# Variants of a nanobody against a putative gamma-glutamylcyclotransferase

The target was a putative gamma-glutamylcyclotransferase from Gammaproteobacteria.

Target sequence: MSPTFVKLTCLAWFETMKHALFAYGTLQLPEMMQRLLGRPVEGVPATLEHYRSGLVARANFPGIVPDPGKTVNGSLLTGFRQEDLRRLDAYEGELYRRIRVEVRLAEPRSQIVKQCWVYCMAHWAQDRVTDTPWTIEWYRQEGAKGRLTYRS

Starting nanobody, numbered sequentially: EVQLVESGGGLVQAGGSLRLFCAASGFTVSKYNMAWLRQAPGKRREWVATIISIGITFYADSVKDRFTISRDNAKNTVSLQMNSLKPEDTAIYFCARGLTAFESDDPPDYAYWGQGTQVTVSS

Co-folded model of the target and the binder:
Amino acid sequence: MSPTFVKLTCLAWFETMKHALFAYGTLQLPEMMQRLLGRPVEGVPATLEHYRSGLVARANFPGIVPDPGKTVNGSLLTGFRQEDLRRLDAYEGELYRRIRVEVRLAEPRSQIVKQCWVYCMAHWAQDRVTDTPWTIEWYRQEGAKGRLTYRS
Amino acid sequence: EVQLVESGGGLVQAGGSLRLFCAASGFTVSKYNMAWLRQAPGKRREWVATIISIGITFYADSVKDRFTISRDNAKNTVSLQMNSLKPEDTAIYFCARGLTAFESDDPPDYAYWGQGTQVTVSS
Repeated sequence: MSPTFVKLTCLAWFETMKHALFAYGTLQLPEMMQRLLGRPVEGVPATLEHYRSGLVARANFPGIVPDPGKTVNGSLLTGFRQEDLRRLDAYEGELYRRIRVEVRLAEPRSQIVKQCWVYCMAHWAQDRVTDTPWTIEWYRQEGAKGRLTYRS
Repeated sequence: EVQLVESGGGLVQAGGSLRLFCAASGFTVSKYNMAWLRQAPGKRREWVATIISIGITFYADSVKDRFTISRDNAKNTVSLQMNSLKPEDTAIYFCARGLTAFESDDPPDYAYWGQGTQVTVSS
């Protein structure tokens, strides 16, 4: 095995240490990832068990809190470096904390389980999560009405 | 005690420029999301611009390419440079520390507010 081949193998291993994130809110917006990271991030459908999601009280964005037996639908995003996570942490701010979880992929049909990051409500803010559903469609049509300004 | 104090407002002719300042005390501005909002007579408060802790900036479409938010970490201040001012920019301008929603018009999404500084743009 040549020294060049060994170097390429090491670089491939270095790349496999990239982080994954389960997104259920505004981080699913391609335009948001473009602004925060300078690139779009593609995801695949996934579910997170034992959490519930809902509209944050008096807000237009969602949150999740632990809730045994409940599930959250979202997207598994991959390919994040530590620098990218620092940018996402700054965007999410004080209402959220980043934790490790396992999610189940809806695709492929094999029901693969993956470890990843997720932003859940800070402990002091958990009571702000309501039972009102939040969706990307609602956000684009209703939730951002009169409050979202275009930045394209 | 957290305090935000805006300054630099005044009367300016349309097409002119103005620079607003927000002096912060009781916390370090570079650790938080800082925003400018404005409220015109008879209208609800609206978001103008945000600078997040890592220095990325966001702007309302109505002010994009005309306004620039920046900060001076040594002086613990946030600034808003406003160029090509229009009469519709007339408002009280507020500095605020955001919780997370950098593009929110809603006051409860901000932890602290300044008292505001008046900007009046004459035609």

None of these binders was made or assayed, and all structures and binding effects were computed.

## 1. I54V

The first change, I54V, shortened a CDR2 side chain lying against the target's helical residues R87 and A90. Given this change, the binder was predicted to bind better, and the variant became the parent sequence. Valine still touched A90, as binder I52 now did, while binder T57 and A101 gained hydrogen bonds to target R35 and Y91, respectively. The smaller residue may have let its neighbours settle closer.

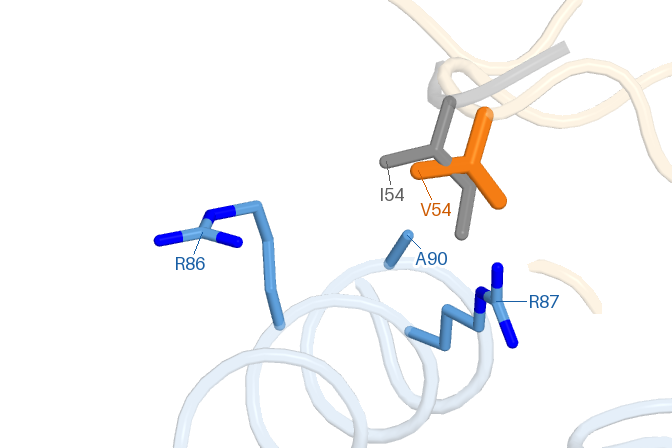
I54V beside target R86, R87 and A90, with the old side chain gray, the new one orange and target residues blue. These views use one predicted model apiece and draw its polar contacts as dashes; the discussion ignores those that don't recur across predictions.

## 2. E103H

E103H replaced a CDR3 glutamate that hydrogen-bonded to target N60 and touched L148. With histidine in place, predicted binding roughly matched that of the parent sequence, which was kept. The N60 bond survived and packing shifted to target R147, perhaps an even exchange.

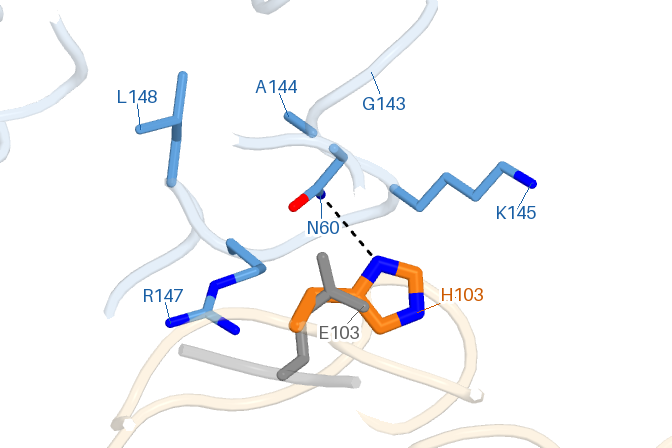
E103H with target N60, R147 and L148.

## 3. A101G

A101G removed a methyl group from a CDR3 residue that rested on target Y91 and hydrogen-bonded to its backbone. In this variant, the modelled association was stronger, and the change was carried forward. The backbone bond remained, and binder T100 gained its own to Y91, although binder T57 lost a bond to target R35. Glycine probably allowed the loop a closer fit.

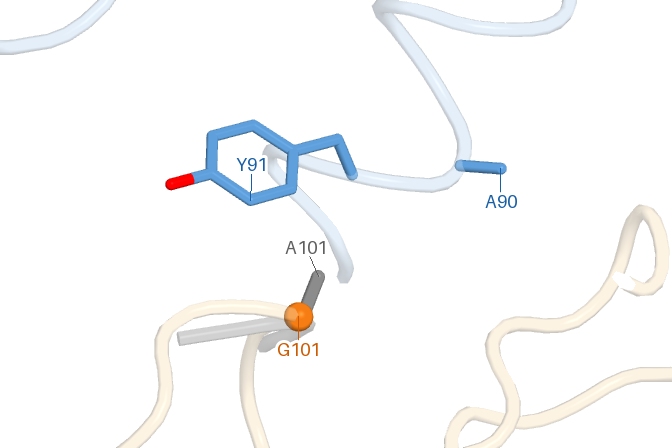
A101G with target A90 and Y91.

## 4. Y59L

Y59L replaced a CDR2 tyrosine that only grazed target Y150. For predicted binding, the change was inconsequential, and it was not retained. Leucine found no lasting contact, suggesting a peripheral position. Binder E103 lost a salt bridge to target R147 without evident cost.

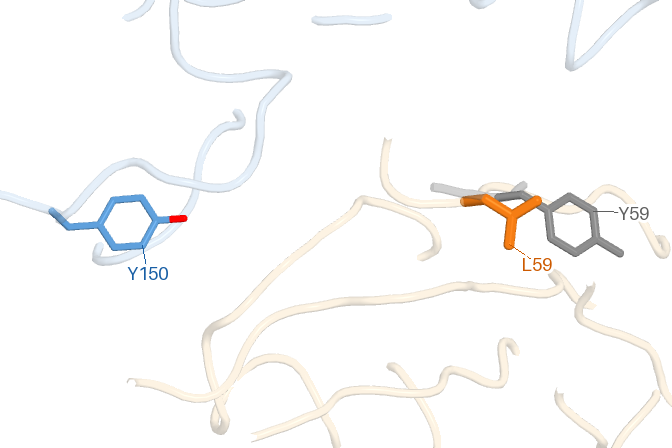
Y59L with target Y150.

## 5. V54I

V54I restored isoleucine where the parent's valine now touched target R87 and A90. With this reversal, the binder was expected to bind worse, so valine stayed. Isoleucine met the same residues, leaving the contacts uninformative, but the result agreed with step 1.

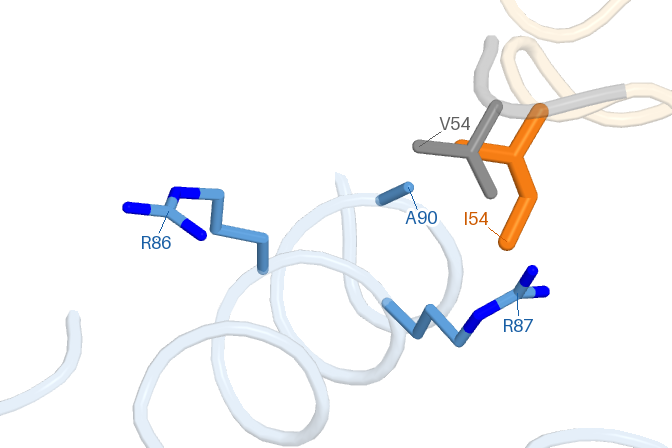
V54I with target R86, R87 and A90.

## 6. D109N

D109N neutralized a CDR3 aspartate that formed a salt bridge with target R128. With asparagine in place, the target was engaged better in the model, and this variant became the parent sequence. The amide hydrogen-bonded to target R128 and the R58 backbone, and the backbone of binder P108 also bonded to R128. Asparagine can donate as well as accept hydrogen bonds, which may have outweighed losing the salt bridge and the contact of binder I52 with target A90.

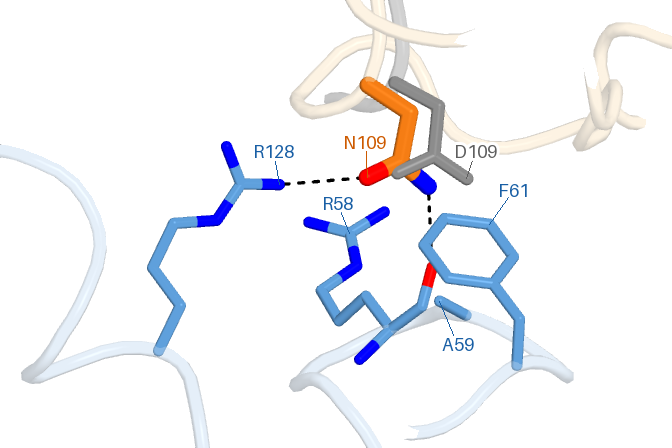
D109N with target R58 and R128.

## 7. L99F

L99F enlarged a CDR3 residue that paired with the backbone of target E94 and L95 and leaned on E94 and W124. The variant's predicted binding was about as strong as the parent's, and leucine was kept. Phenylalanine lay against target L95 and W124 and preserved the backbone pairing, which probably mattered more than side-chain shape.

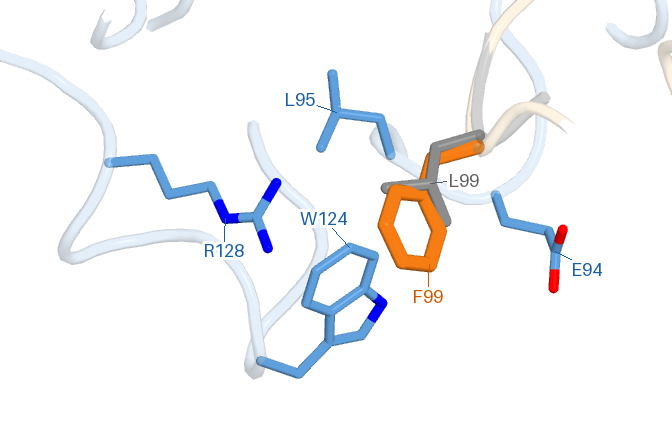
L99F with target E94, L95 and W124.

## 8. T100E

T100E put a charge in CDR3 where threonine touched target F61 and L95 and hydrogen-bonded to the backbone of Y91 and E92. For predicted binding, the change was very harmful, and it was discarded. Glutamate kept the packing but lost those bonds. It lacks threonine's donor hydroxyl, and its charge was probably costly beside nonpolar residues.

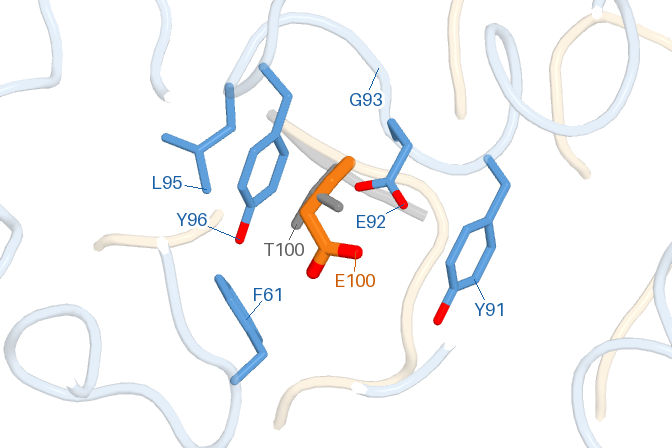
T100E with target F61, Y91, E92 and L95.

## 9. Y59D

Y59D replaced the CDR2 tyrosine, here modelled against target R151. Given aspartate, the binder was predicted to bind much as before, and the parent sequence stood. The new residue only brushed target G146, R147 and R151. Binder framework residue D61 gained contacts with target G146 and T149, possibly in compensation.

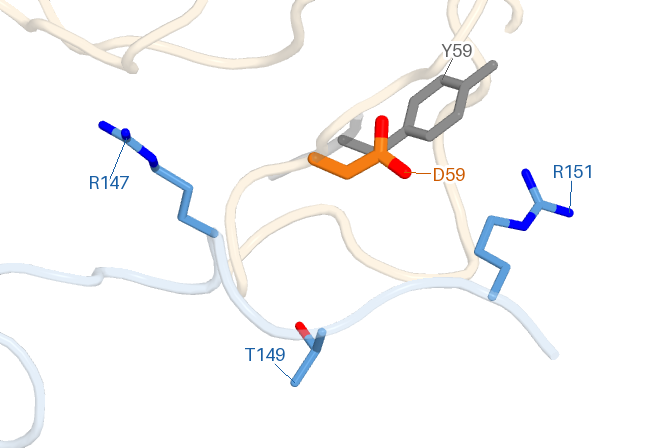
Y59D with target R147, T149 and R151.

## 10. I52D

I52D exchanged a CDR2 isoleucine resting on target Y91 for an acid. With aspartate in place, computed binding was far worse than for the parent sequence, which was retained. Aspartate scarcely reached target L36 and Y91. The likely cost was lost hydrophobic packing, together with an unpaired charge partly shielded from water.

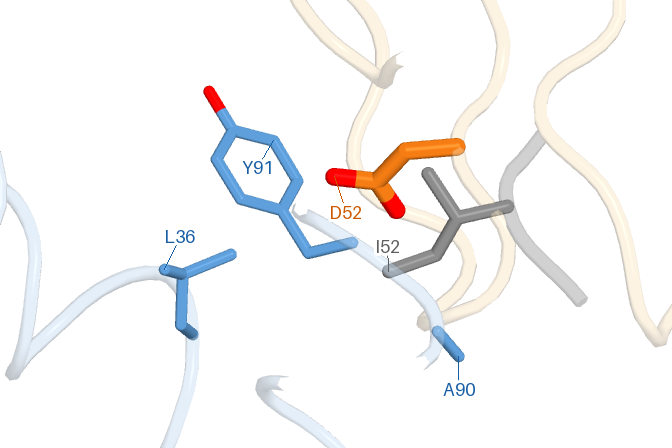
I52D with target L36, A90 and Y91.

## 11. I56E

I56E replaced the CDR2 isoleucine that lay against target L36. In this variant, predicted binding was weaker, and the change was dropped. Glutamate formed a salt bridge with target R87 but left L36, and the ion pair apparently did not repay the lost nonpolar contact.

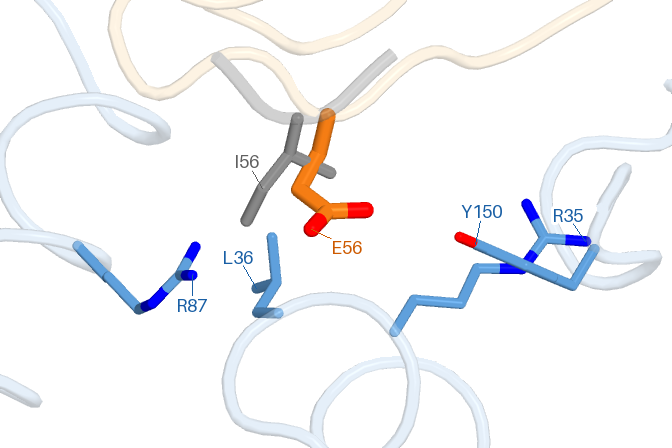
I56E with target L36 and R87.

## 12. G101Y

G101Y added a large ring where the binder's glycine held target Y91 through a backbone bond. For modelled binding, this was harmful, and glycine remained. Tyrosine kept that bond, added another to Y91 and packed against target M32 and Y91. These gains did not explain the outcome, although glycine's advantage over alanine as well suggested a need for little bulk or a flexible backbone.

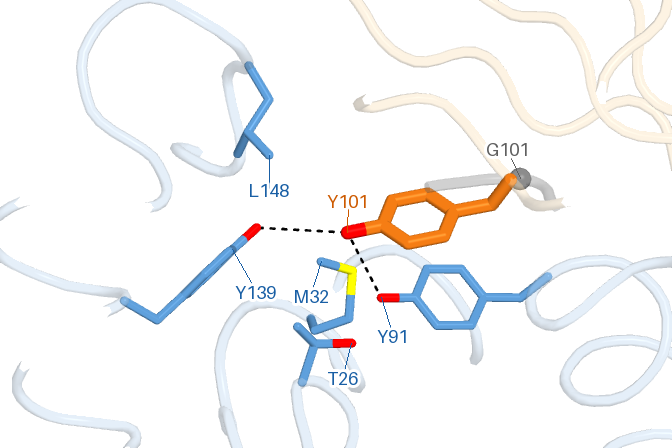
G101Y with target M32 and Y91.

## 13. S53T

S53T added a methyl group to a CDR2 serine in marginal contact with target A90. Given threonine, the binder was expected to bind about equally well, so serine was kept. The contact stayed marginal, suggesting a minor role, although binder I52 regained its packing against A90.

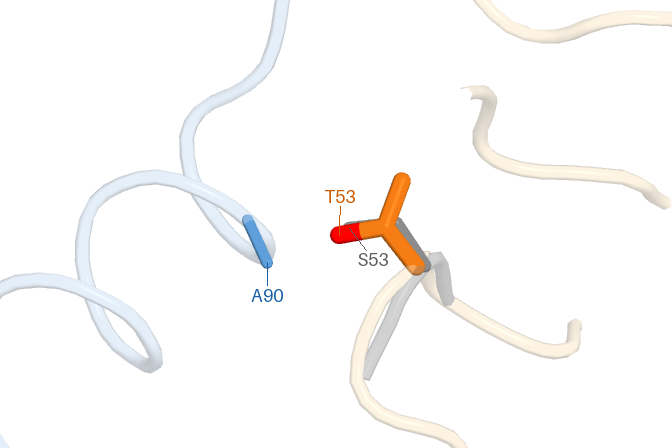
S53T with target A90.

## 14. F102Q

F102Q replaced a CDR3 ring seated among target T26, F61 and Y91. With glutamine in place, the target was predicted to be engaged better, and the change entered the parent sequence. Glutamine still touched F61 and Y91 and added hydrogen bonds to target T26 and Y96, probably satisfying polar groups that phenylalanine could not. Binder I52, F58 and D61 also gained packing against target A90, L36 and G146, respectively.

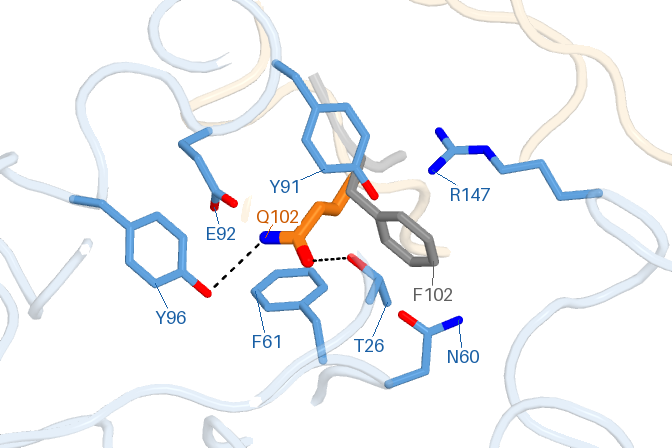
F102Q with target T26, F61, Y91 and Y96.

## 15. T100H

T100H replaced the threonine that touched target F61 and L95 and bonded to the Y91 and E92 backbone. In this variant, the computed association was weaker, and threonine stayed. Histidine contacted target F61, Y91, E92 and Y96 and hydrogen-bonded to E92, but the backbone bonds disappeared. Binder Q102 also switched its hydrogen bonds from target T26 and Y96 to Y91 and Y139, suggesting that the ring crowded it.

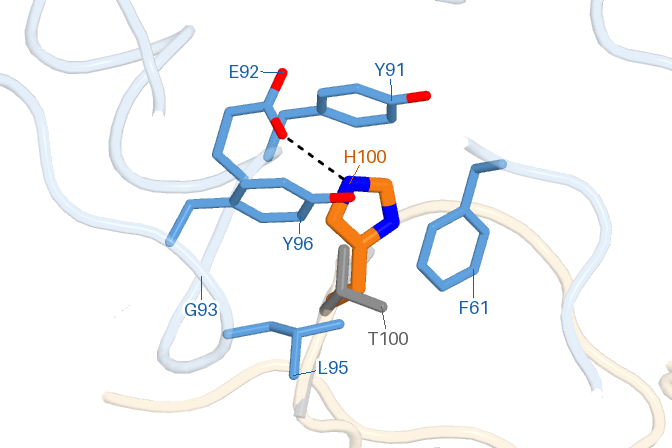
T100H with target F61, Y91, E92 and Y96.

## 16. P108A

P108A replaced a CDR3 proline whose backbone hydrogen-bonded to target R128. For predicted binding, the change made little difference and was not adopted. Alanine touched target R58 and kept the bond, which apparently did not depend on proline's rigidity.

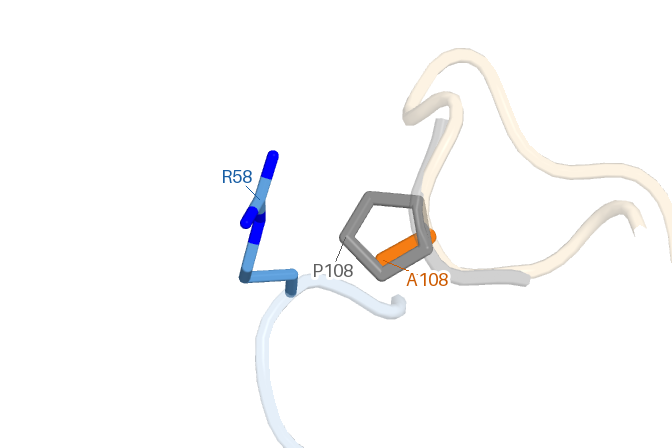
P108A with target R58.

## 17. I56Y

I56Y introduced an aromatic residue where the binder's isoleucine met target L36. Given tyrosine, the binder was predicted to bind worse, and isoleucine was retained. The ring touched target L36 and R87 and hydrogen-bonded to R87, so lost contacts were not the explanation. A compact aliphatic residue may simply have fitted better.

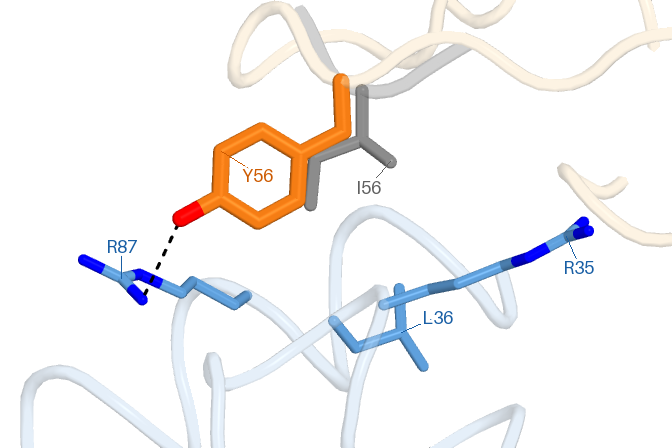
I56Y with target L36 and R87.

## 18. Y59W

Y59W enlarged the CDR2 tyrosine, which in this parent only skimmed target R147. With tryptophan in place, the target was engaged about as well in the model, and the parent sequence was kept. Tryptophan lay along target T149, Y150 and R151 and bonded to the T149 backbone. This terminal loop may have been too mobile to reward added contact.

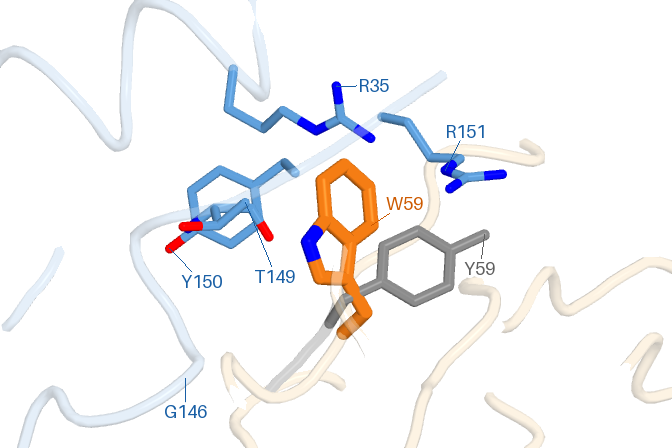
Y59W with target T149, Y150 and R151.

## The resulting design

The best design carried I54V, A101G, F102Q and D109N. It was predicted to bind far better than the starting nanobody, and its interface was modelled with confidence.

Final sequence: EVQLVESGGGLVQAGGSLRLFCAASGFTVSKYNMAWLRQAPGKRREWVATIISVGITFYADSVKDRFTISRDNAKNTVSLQMNSLKPEDTAIYFCARGLTGQESDDPPNYAYWGQGTQVTVSS

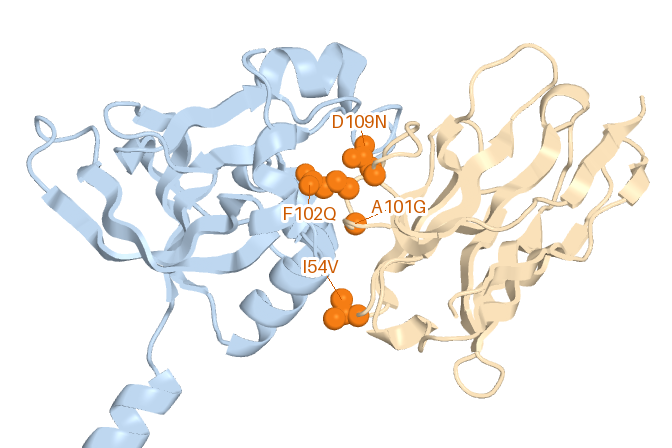
The final complex, with the target pale blue, the binder pale orange and side chains differing from the start as orange spheres.

## What the predictions favored

In CDR3, the predictions favored hydrogen bonding from binder residues 99 to 101 to the backbone of target Y91, E92, E94 and L95. Position 99 accepted leucine or phenylalanine, 100 did best with threonine's small hydroxyl-bearing side chain, and 101 with glycine. Neutral amides were preferred at 102, facing target T26 and Y96, and at 109, beside target R58. Binder E103, D105 and D106 formed salt bridges with target R147, K145 and R58, respectively, although histidine served equally at 103 and the other two were never varied.

In CDR2, the models favored compact hydrophobic residues against the target's helices: isoleucine at 52 on A90 and Y91, valine at 54 on R87 and A90, and isoleucine at 56 on L36. Binder F58, also never varied, packed alongside them. Positions 53 and 59, like 108 in CDR3, tolerated the changes tried.

The predictions argued most strongly against acids at binder positions 52 and 100, and also against an acid at 56 or larger residues at 54, 56, 100 and 101, even where these added contacts.